# A minibinder against a Pedobacter response regulator receiver domain

The binder covered a long strip on its target, a response regulator receiver domain-containing protein from Pedobacter. At one end, target helices presented hydrophobic side chains bordered by acidic ones. In the middle lay a loop bearing lysine, proline and phenylalanine, and at the other end a stretch of alanine, tyrosine and proline led into another helix.

Target sequence: MIAEKKTNKFRLSRILAVEDDKDLAEIIQEVFDQSGYQSLILRRSEDIIDQMFDFKPDLVLLDYLLPGINGGELCGQIKRHQAFSKIPVIIYSAYPKVLTSLGDYGCDLFLPKPFDLDELAKHIETLLLKKEHSTLLH

Starting binder, 89 residues: MRRELQIKALLKQSKTALKENIDAAEHSDVSREEAEPFKKFLEDMGELIKDLAVEVKNREEYKEEFKELKEVYNEAVKVKKERFGEFEQ

Predicted structure:
């Protein structure tokens, strides 16, 4: 029986994103709306754990270069937290050094900018599917 | 409708990515020994800009943003020459 799968998993999926560019945030929001996700897009975050508790996302999407604390450190906060360490995190960046660095922050996927919106949507679905498949019961 | 979001996203991301790389190159965090990743980034960006030129050619709604993208690209090329030119010789 695929009991957990009987509901539309993506209809209930919640995505938290941090993106400081207003125009890109609006584009991402529209993509999430068209895909049926429930989303919260922040322009910045200093302590993302508060937002994790309040919004309870199933996936987090982070721009690497953010005002204040960068996306790598935000990812580190999430992955170090016992309650949220298994929540998939995508980081995207145009910074070439981050692409070649062995010092990533434990994200589940890294996307170089510029990225294709359909590619992003497929990655989100894949990561949400992997999370669902690790659940044996519903 | 999705194609229009793709064009908008590529234009915005490309301009932002260029500005981020220019800023990094102008600050001490980008060493001269790392000139090759910046060179590769600009080569890939140049190819993307050529593809975007075809897609927006007759699209009045994108003309100003595409012009701005090209201006920032040209700025990045100048920064490459100024900051990493000695590594290309």
């Amino acid at each position: 029986m695929i009991a957990e799968k009987k509901t539309n998993k993506f209809r209930l999926s919640r995505i938290l994103a941090v993106e400081d560019d207003k125009d890109l945030a609006e584009i991402i929001q529209e993509v999430f709306d068209q895909s049926g996700y429930q989303s919260l897009i922040l322009r910045r975050s200093e302590d993302i754990i508060d937002q994790m508790f309040d919004f309870k996302p199933d996936l987090v999407l982070l721009d690497y270069l953010l005002p204040g604390i960068n996306g790598g450190e935000l990812c580190g906060q999430i992955k170090r937290h016992q309650a949220f360490s298994k929540i998939p995190v995508i980081i995207y960046s145009a910074y070439p050094k981050v692409l070649t660095s062995l010092g990533d922050y434990g994200c589940d996927l890294f996307l170089p900018k510029p990225f294709d919106l359909d590619e992003l949507a497929k990655h989100i679905e894949t990561l949400l599917l992997k999370k669902e498949h690790s659940t044996l019961l519903h | 409708m999705r194609r229009e979001l793709q064009i908008k996203a590529l234009l915005k991301q490309s301009k932002t990515a260029l500005k981020e790389n220019i800023d990094a190159a102008e600050h001490s965090d980008v060493s001269r020994e790392e000139a090759e990743p910046f060179k590769k980034f600009l080569e890939d960006m140049g190819e993307l800009i050529k593809d975007l030129a075809v897609e927006v050619k007759n699209r009045e709604e994108y003309k100003e943003e595409f012009k701005e993208l090209k201006e920032v690209y040209n700025e990045a090329v100048k920064v490459k020459k100024e900051r990493f030119g000695e590594f290309e010789q």

All structures and binding outcomes described here were predicted by computation, and none was measured.

Binder helix 1 ran along the strip. Its L5 and A9 lay against target I27, Q13 met target L24, P114 and F115, and E20 formed a salt bridge with target K113. From helix 2, M45 and L48 covered target P114. Each mutant was made from the best design so far and compared with it.

## Helix 1 along the hydrophobic patch and its acidic border

With K12R+Q13Y, predicted binding was much weaker. Arginine at binder position 12 kept the lysine's salt bridges to target D21 and D23. Tyrosine at 13 stayed against target L24, P114 and F115 and reached K113, but lacked the glutamine's hydrogen bond to the F115 backbone. The ring may have been too bulky for this site, although the two substitutions were not separated.

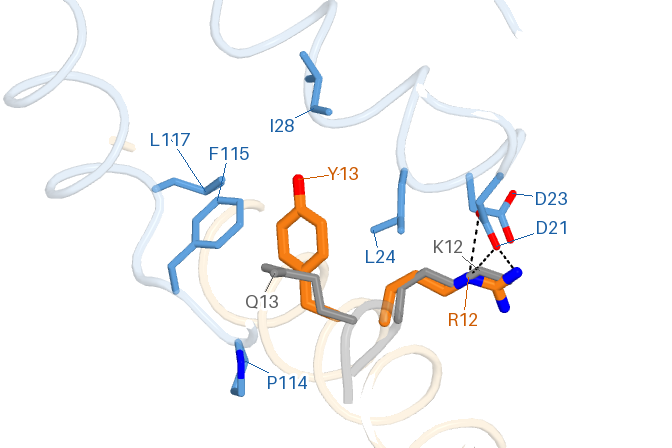
K12R+Q13Y near target D21, D23, L24, P114 and F115, with old side chains in gray, new ones in orange and target residues in blue. Each close-up shows one of several predicted models, with close polar atoms joined by dashes; the discussion ignores those that don't recur across predictions.

A9L+S14N also came out far behind in the prediction. Leucine touched the same target residues as alanine, I27 and L117, and asparagine made fuller contact with target P114 than serine had. Elsewhere, binder Q13 gained target K113 but lost L24, and binder E34 lost its salt bridge to target K97. Larger side chains on this face may have shifted the seating of the helix.

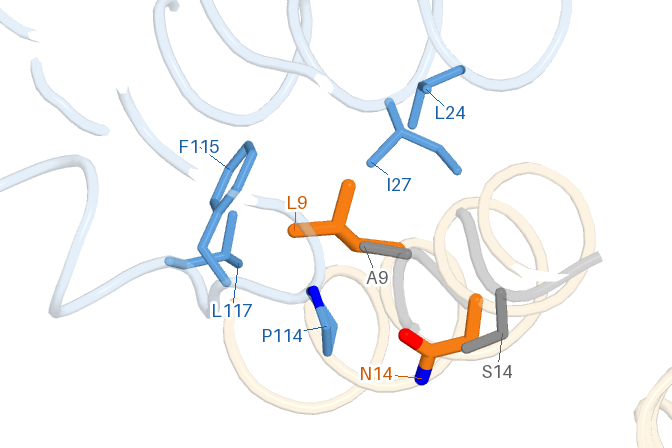
A9L+S14N beside target I27, P114 and L117.

Q6K+Q13L was predicted to boost binding. Lysine replaced the glutamine's hydrogen bonds to target D116, D118 and the L117 backbone with a salt bridge to D118, while binder R2 lost its own bridge to that residue. Leucine at 13 gave up the backbone hydrogen bond and nestled among target L24, K113, P114 and F115, a largely nonpolar site that plausibly suited it. Binder M1 and L5 also gained contact with target V31. Both substitutions were carried forward.

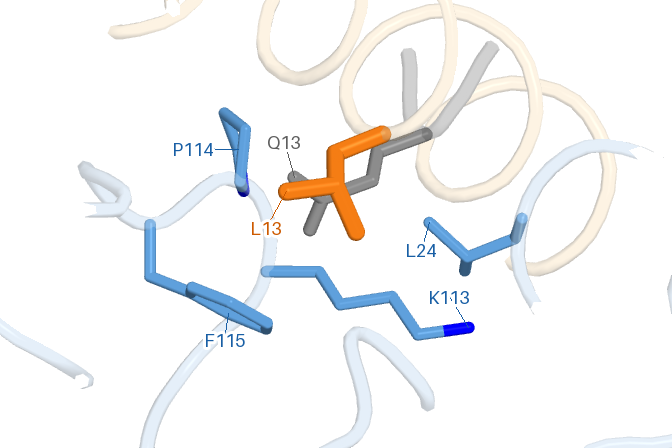
Q13L among target L24, K113, P114 and F115.

The modelled interface deteriorated sharply with K6R+L10P. Arginine preserved the salt bridge to target D118 but lost the lysine's packing against L117 and D118. Binder L10 had only grazed target P114 and F115, and proline made no lasting contact. Because proline lacks the amide hydrogen needed within a helix, distortion of helix 1 was a likely cause.

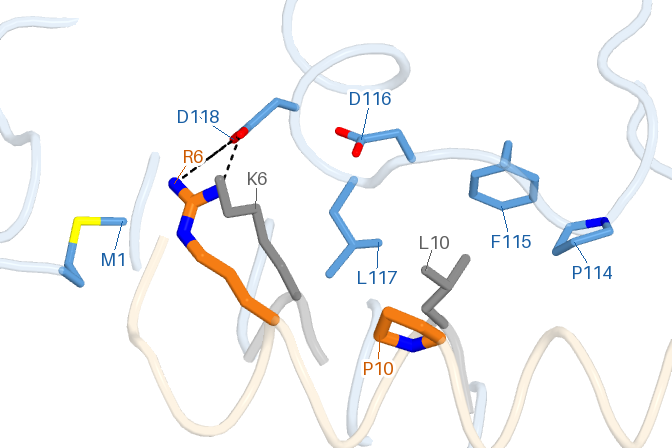
K6R+L10P alongside target P114, F115, L117 and D118.

## Around target K113 and the binder's N-terminal end

E20N+F41L made the modelled interaction much weaker. Binder E20, though close to the like charge of target D63, had paired with K113, touched L65 and hydrogen-bonded to the A94 backbone. The shorter, neutral asparagine merely rested against A94. On helix 2, leucine lost the faint contacts of F41 with target A94 and K113. Losing the glutamate's polar interactions probably mattered more.

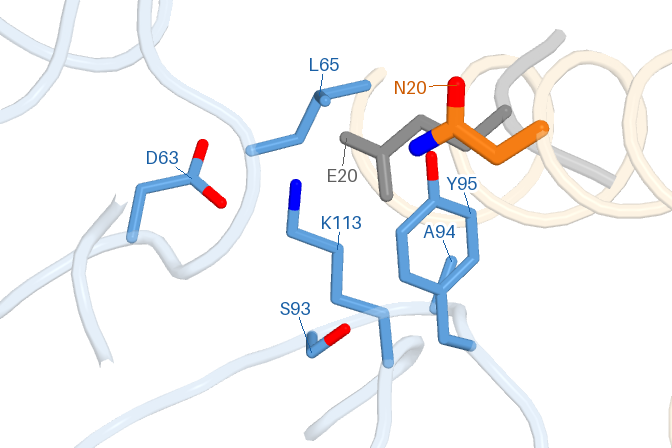
E20N with target D63, L65, A94 and K113.

M1F+L48F came out behind in the prediction. At the binder's N terminus, phenylalanine retained the methionine's contacts with target V31, L117 and D118 and added Q34 and A121. On helix 2, F48 met target P114 as leucine had. However, binder L5 lost target V31 and K6 no longer lay against target D118, so the added contacts may have come at their neighbours' expense.

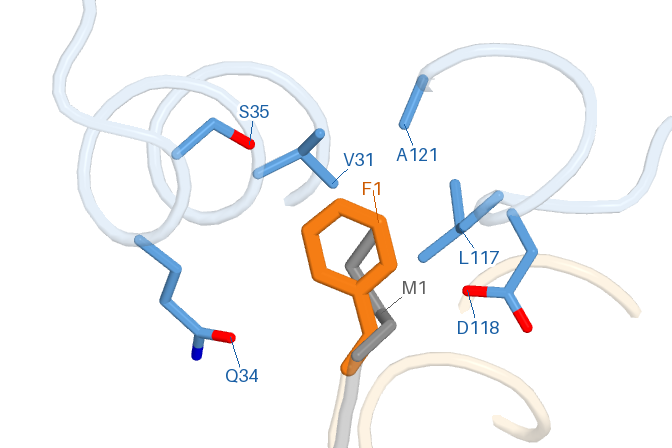
M1F near target V31, Q34, L117, D118 and A121.

With A17G+F38I, the modelled interface improved. Binder A17 had pressed against target K113, whereas glycine only brushed K113 and A94. On helix 2, isoleucine reached target P96, where phenylalanine had had no consistent partner. New hydrogen bonds joined binder T16 to target K113, and binder E20 to target S93 and the Y95 backbone. Glycine usually costs helix stability, but removing a methyl group may have let these polar groups settle closer. Neither substitution was tested alone, and both were kept.

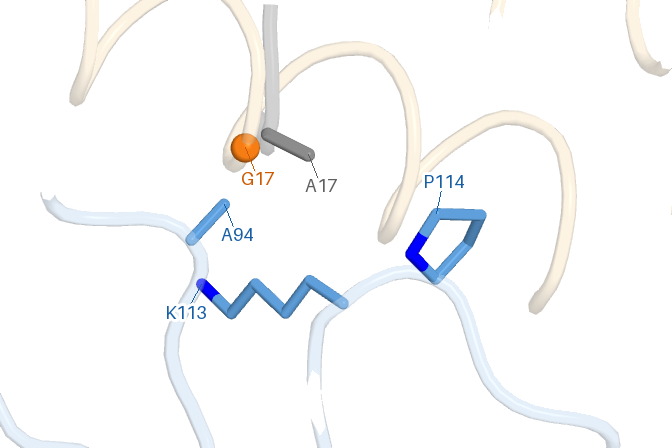
A17G opposite target A94, K113 and P114.

L5F+E33L left predicted binding essentially unchanged. Phenylalanine kept the leucine's contacts with target I27, E30 and L117 and added V31, while binder position 33 skimmed target T100 with either side chain. Binder K6 gained a salt bridge to target D116 as binder R2 lost one to target E30. Gains and losses may have cancelled, and the pair was not adopted.

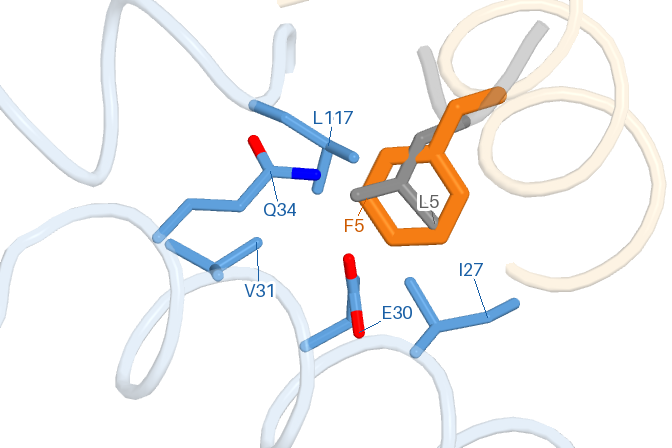
L5F against target I27, E30, V31 and L117.

Predicted binding was far weaker for E20R+N21H. Binder E20 had bridged to target K113 and hydrogen-bonded to S93 and the backbone of A94 and Y95, while binder N21 had bonded to the A94 backbone and touched P96. The mutant could not be placed reliably, so its contacts were unknown. A positive side chain facing the target lysine would plausibly have broken this network.

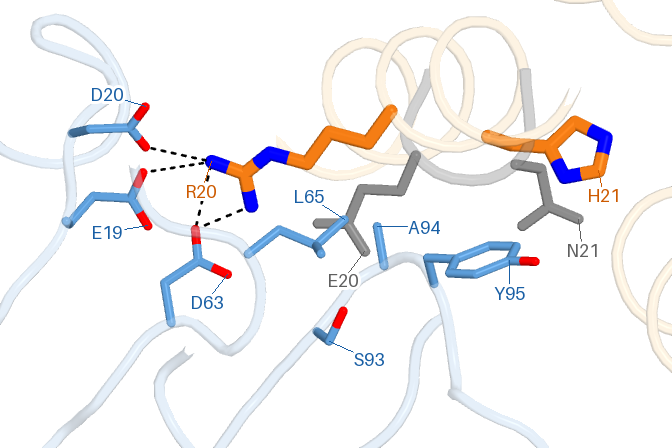
E20R+N21H near target D63, L65, S93, A94 and Y95.

K8R+F41R was predicted to diminish binding. Binder K8 had scarcely reached target I27, whereas arginine lay against it and formed a salt bridge with target E30. R41 exchanged the phenylalanine's contact with target A94 for a hydrogen bond to the K113 backbone. Meanwhile, binder loop residue D29 lost its contacts with target Y95 and K97. The new polar interactions apparently did not repay the losses at that end.

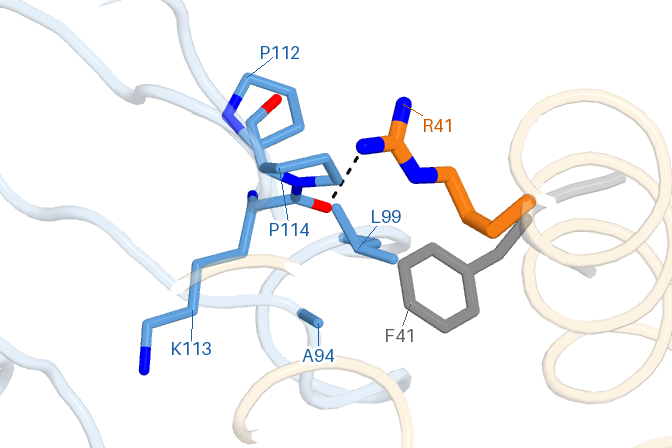
F41R beside target A94, L99 and K113.

E20W+I38W fell far behind in the prediction, and no dependable arrangement of the complex emerged. Tryptophan could not supply the glutamate's charge pairing with target K113, and at binder position 38 it put a large ring where isoleucine had met target P96. Lost charge, crowding or both could have been responsible.

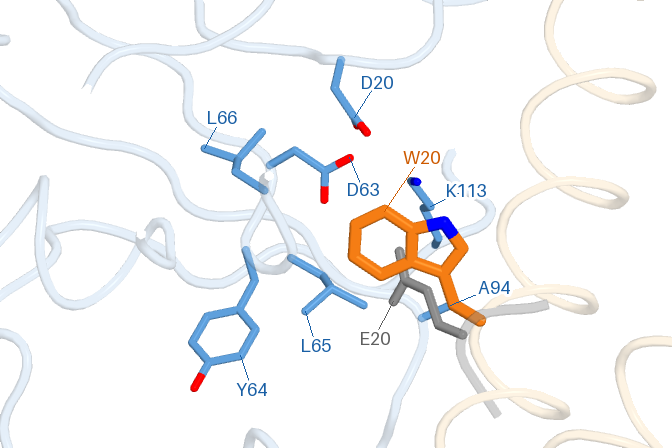
E20W with target D63, L65, A94 and K113.

## The target-facing side of helix 1

The modelled interaction became much weaker with K8V+L13E. Binder K8 had been marginal at target I27, but L13 had been surrounded by target L24, K113, P114 and F115. The mutant's position was too uncertain to assign contacts. Burying a carboxylate among mostly nonpolar groups was the likelier problem, though valine's low helix propensity may have contributed.

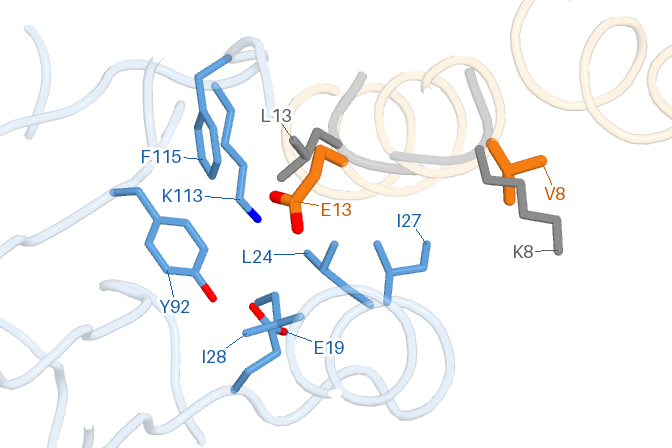
K8V+L13E laid onto the earlier design's pose, near target L24, I27, K113 and F115.

L5M+A9V was predicted to diminish binding greatly. Methionine kept target I27 and E30 but lost L117, while valine added target I27 to the alanine's contact with L117. Binder K6 also lost target L117, and R2 lost its salt bridge to target E30. These modest changes did not fully explain so large a drop. Together with the earlier A9L mutant, the result suggested limited room at position 9.

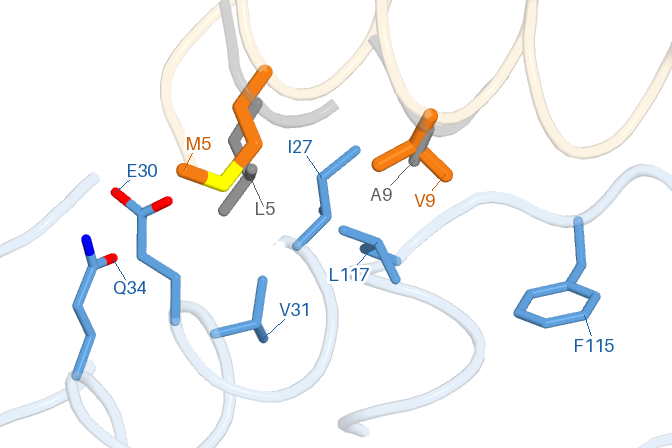
L5M+A9V facing target I27, E30 and L117.

For K6R+G17Y, the modelled interface deteriorated severely, leaving no trustworthy placement of the binder. K6 had engaged target L117 and D118, and G17 had sat just off target A94 and K113. Arginine conserved the charge, so the simpler inference was that tyrosine did not fit where helix 1 passed close to the target.

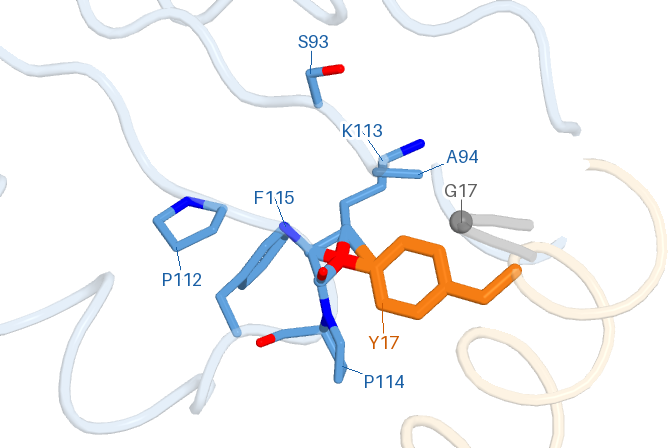
G17Y opposite target S93, A94, K113 and P114.

Predicted binding was weaker with R2A+L5P. Alanine removed the salt bridge from binder R2 to target E30. Leucine had lain against target I27, E30 and L117, whereas proline made only glancing contact with I27, V31 and L117. The penalty was smaller than for the mutant containing L10P, perhaps because helices tolerate proline better near their start.

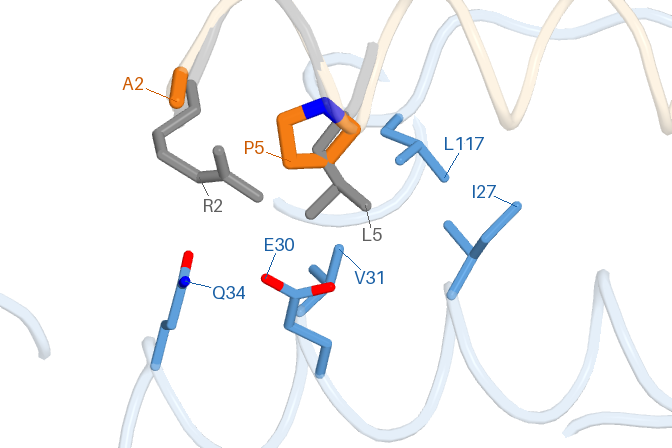
R2A+L5P near target I27, E30, V31 and L117.

## From target F115 toward L65 and Y95

L13Y+A24E came out far behind in the prediction. Tyrosine retained the leucine's partners and extended to target Y92. Glutamate at binder position 24 hydrogen-bonded to target Y95 but lost the alanine's contact with P96. Binder N21 and D29 also lost their hydrogen bonds to target A94 and Y95, respectively. Excess bulk at 13 would fit both tyrosine mutants, though E24 may also have displaced D29.

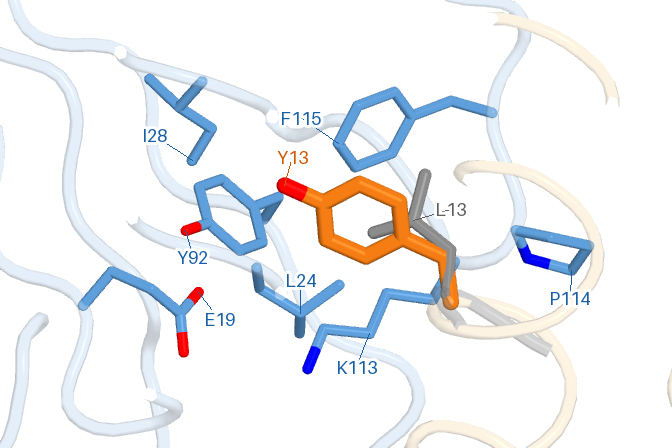
L13Y among target L24, Y92, K113, P114 and F115.

With D23V+D51I, the modelled interaction got stronger. The binder's D23 had hardly touched target L65 and Y95, whereas valine settled against L65, and binder E20 gained packing with target K113. Position 51 on helix 2 had no persistent target contact before or after, so contacts could not explain any part it played. A nonpolar neighbour probably suited the target leucine better than a carboxylate did. Both substitutions were kept.

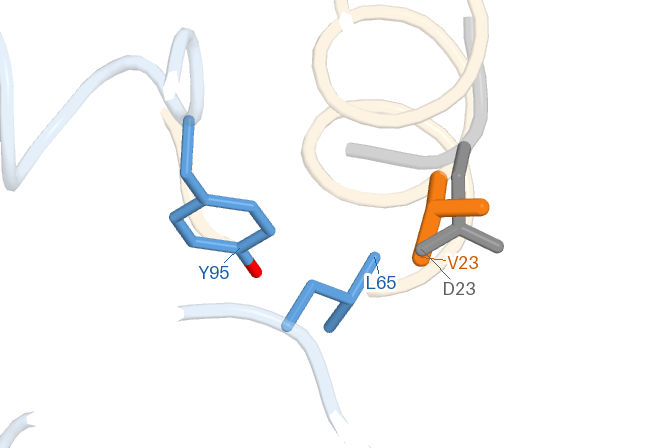
D23V beside target L65 and Y95.

## The whole interface

The best design overall carried Q6K+Q13L+A17G+D23V+F38I+D51I. Its predicted binding was much stronger than that of the starting design, and its interface was modelled with confidence.

Final sequence: MRRELKIKALLKLSKTGLKENIVAAEHSDVSREEAEPIKKFLEDMGELIKILAVEVKNREEYKEEFKELKEVYNEAVKVKKERFGEFEQ

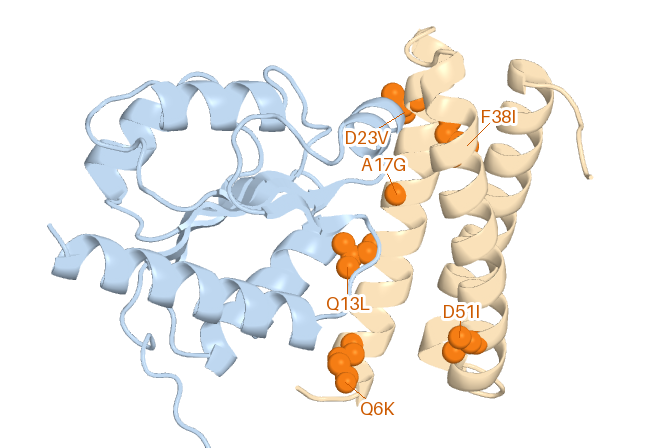
The final complex, with the target in pale blue, the binder in pale orange and side chains that differ from the start as orange spheres.

The predictions favored a binder anchored by two sites on helix 1: a medium-sized hydrophobic side chain, leucine, at 13 against target L24, P114 and F115, and a glutamate at 20 engaging target K113, S93 and the nearby backbone. They also favored small residues at 9 and 17, hydrophobic ones at 1 and 5, lysine at 6 beside target D118, and valine at 23 against target L65. Binder N21, A24, D29 and I38 covered the target stretch from A94 to K97, while F41 met target A94 and L99, and M45 and L48 covered target P114.

The predictions disfavored mutants that replaced E20, put tyrosine or an acid at 13, enlarged 9 or 17, or introduced proline into helix 1. Because substitutions came in pairs, each of these preferences remained an inference. In the models, larger side chains often gained contacts while others were lost, and close fit with matching chemistry was favored over added bulk.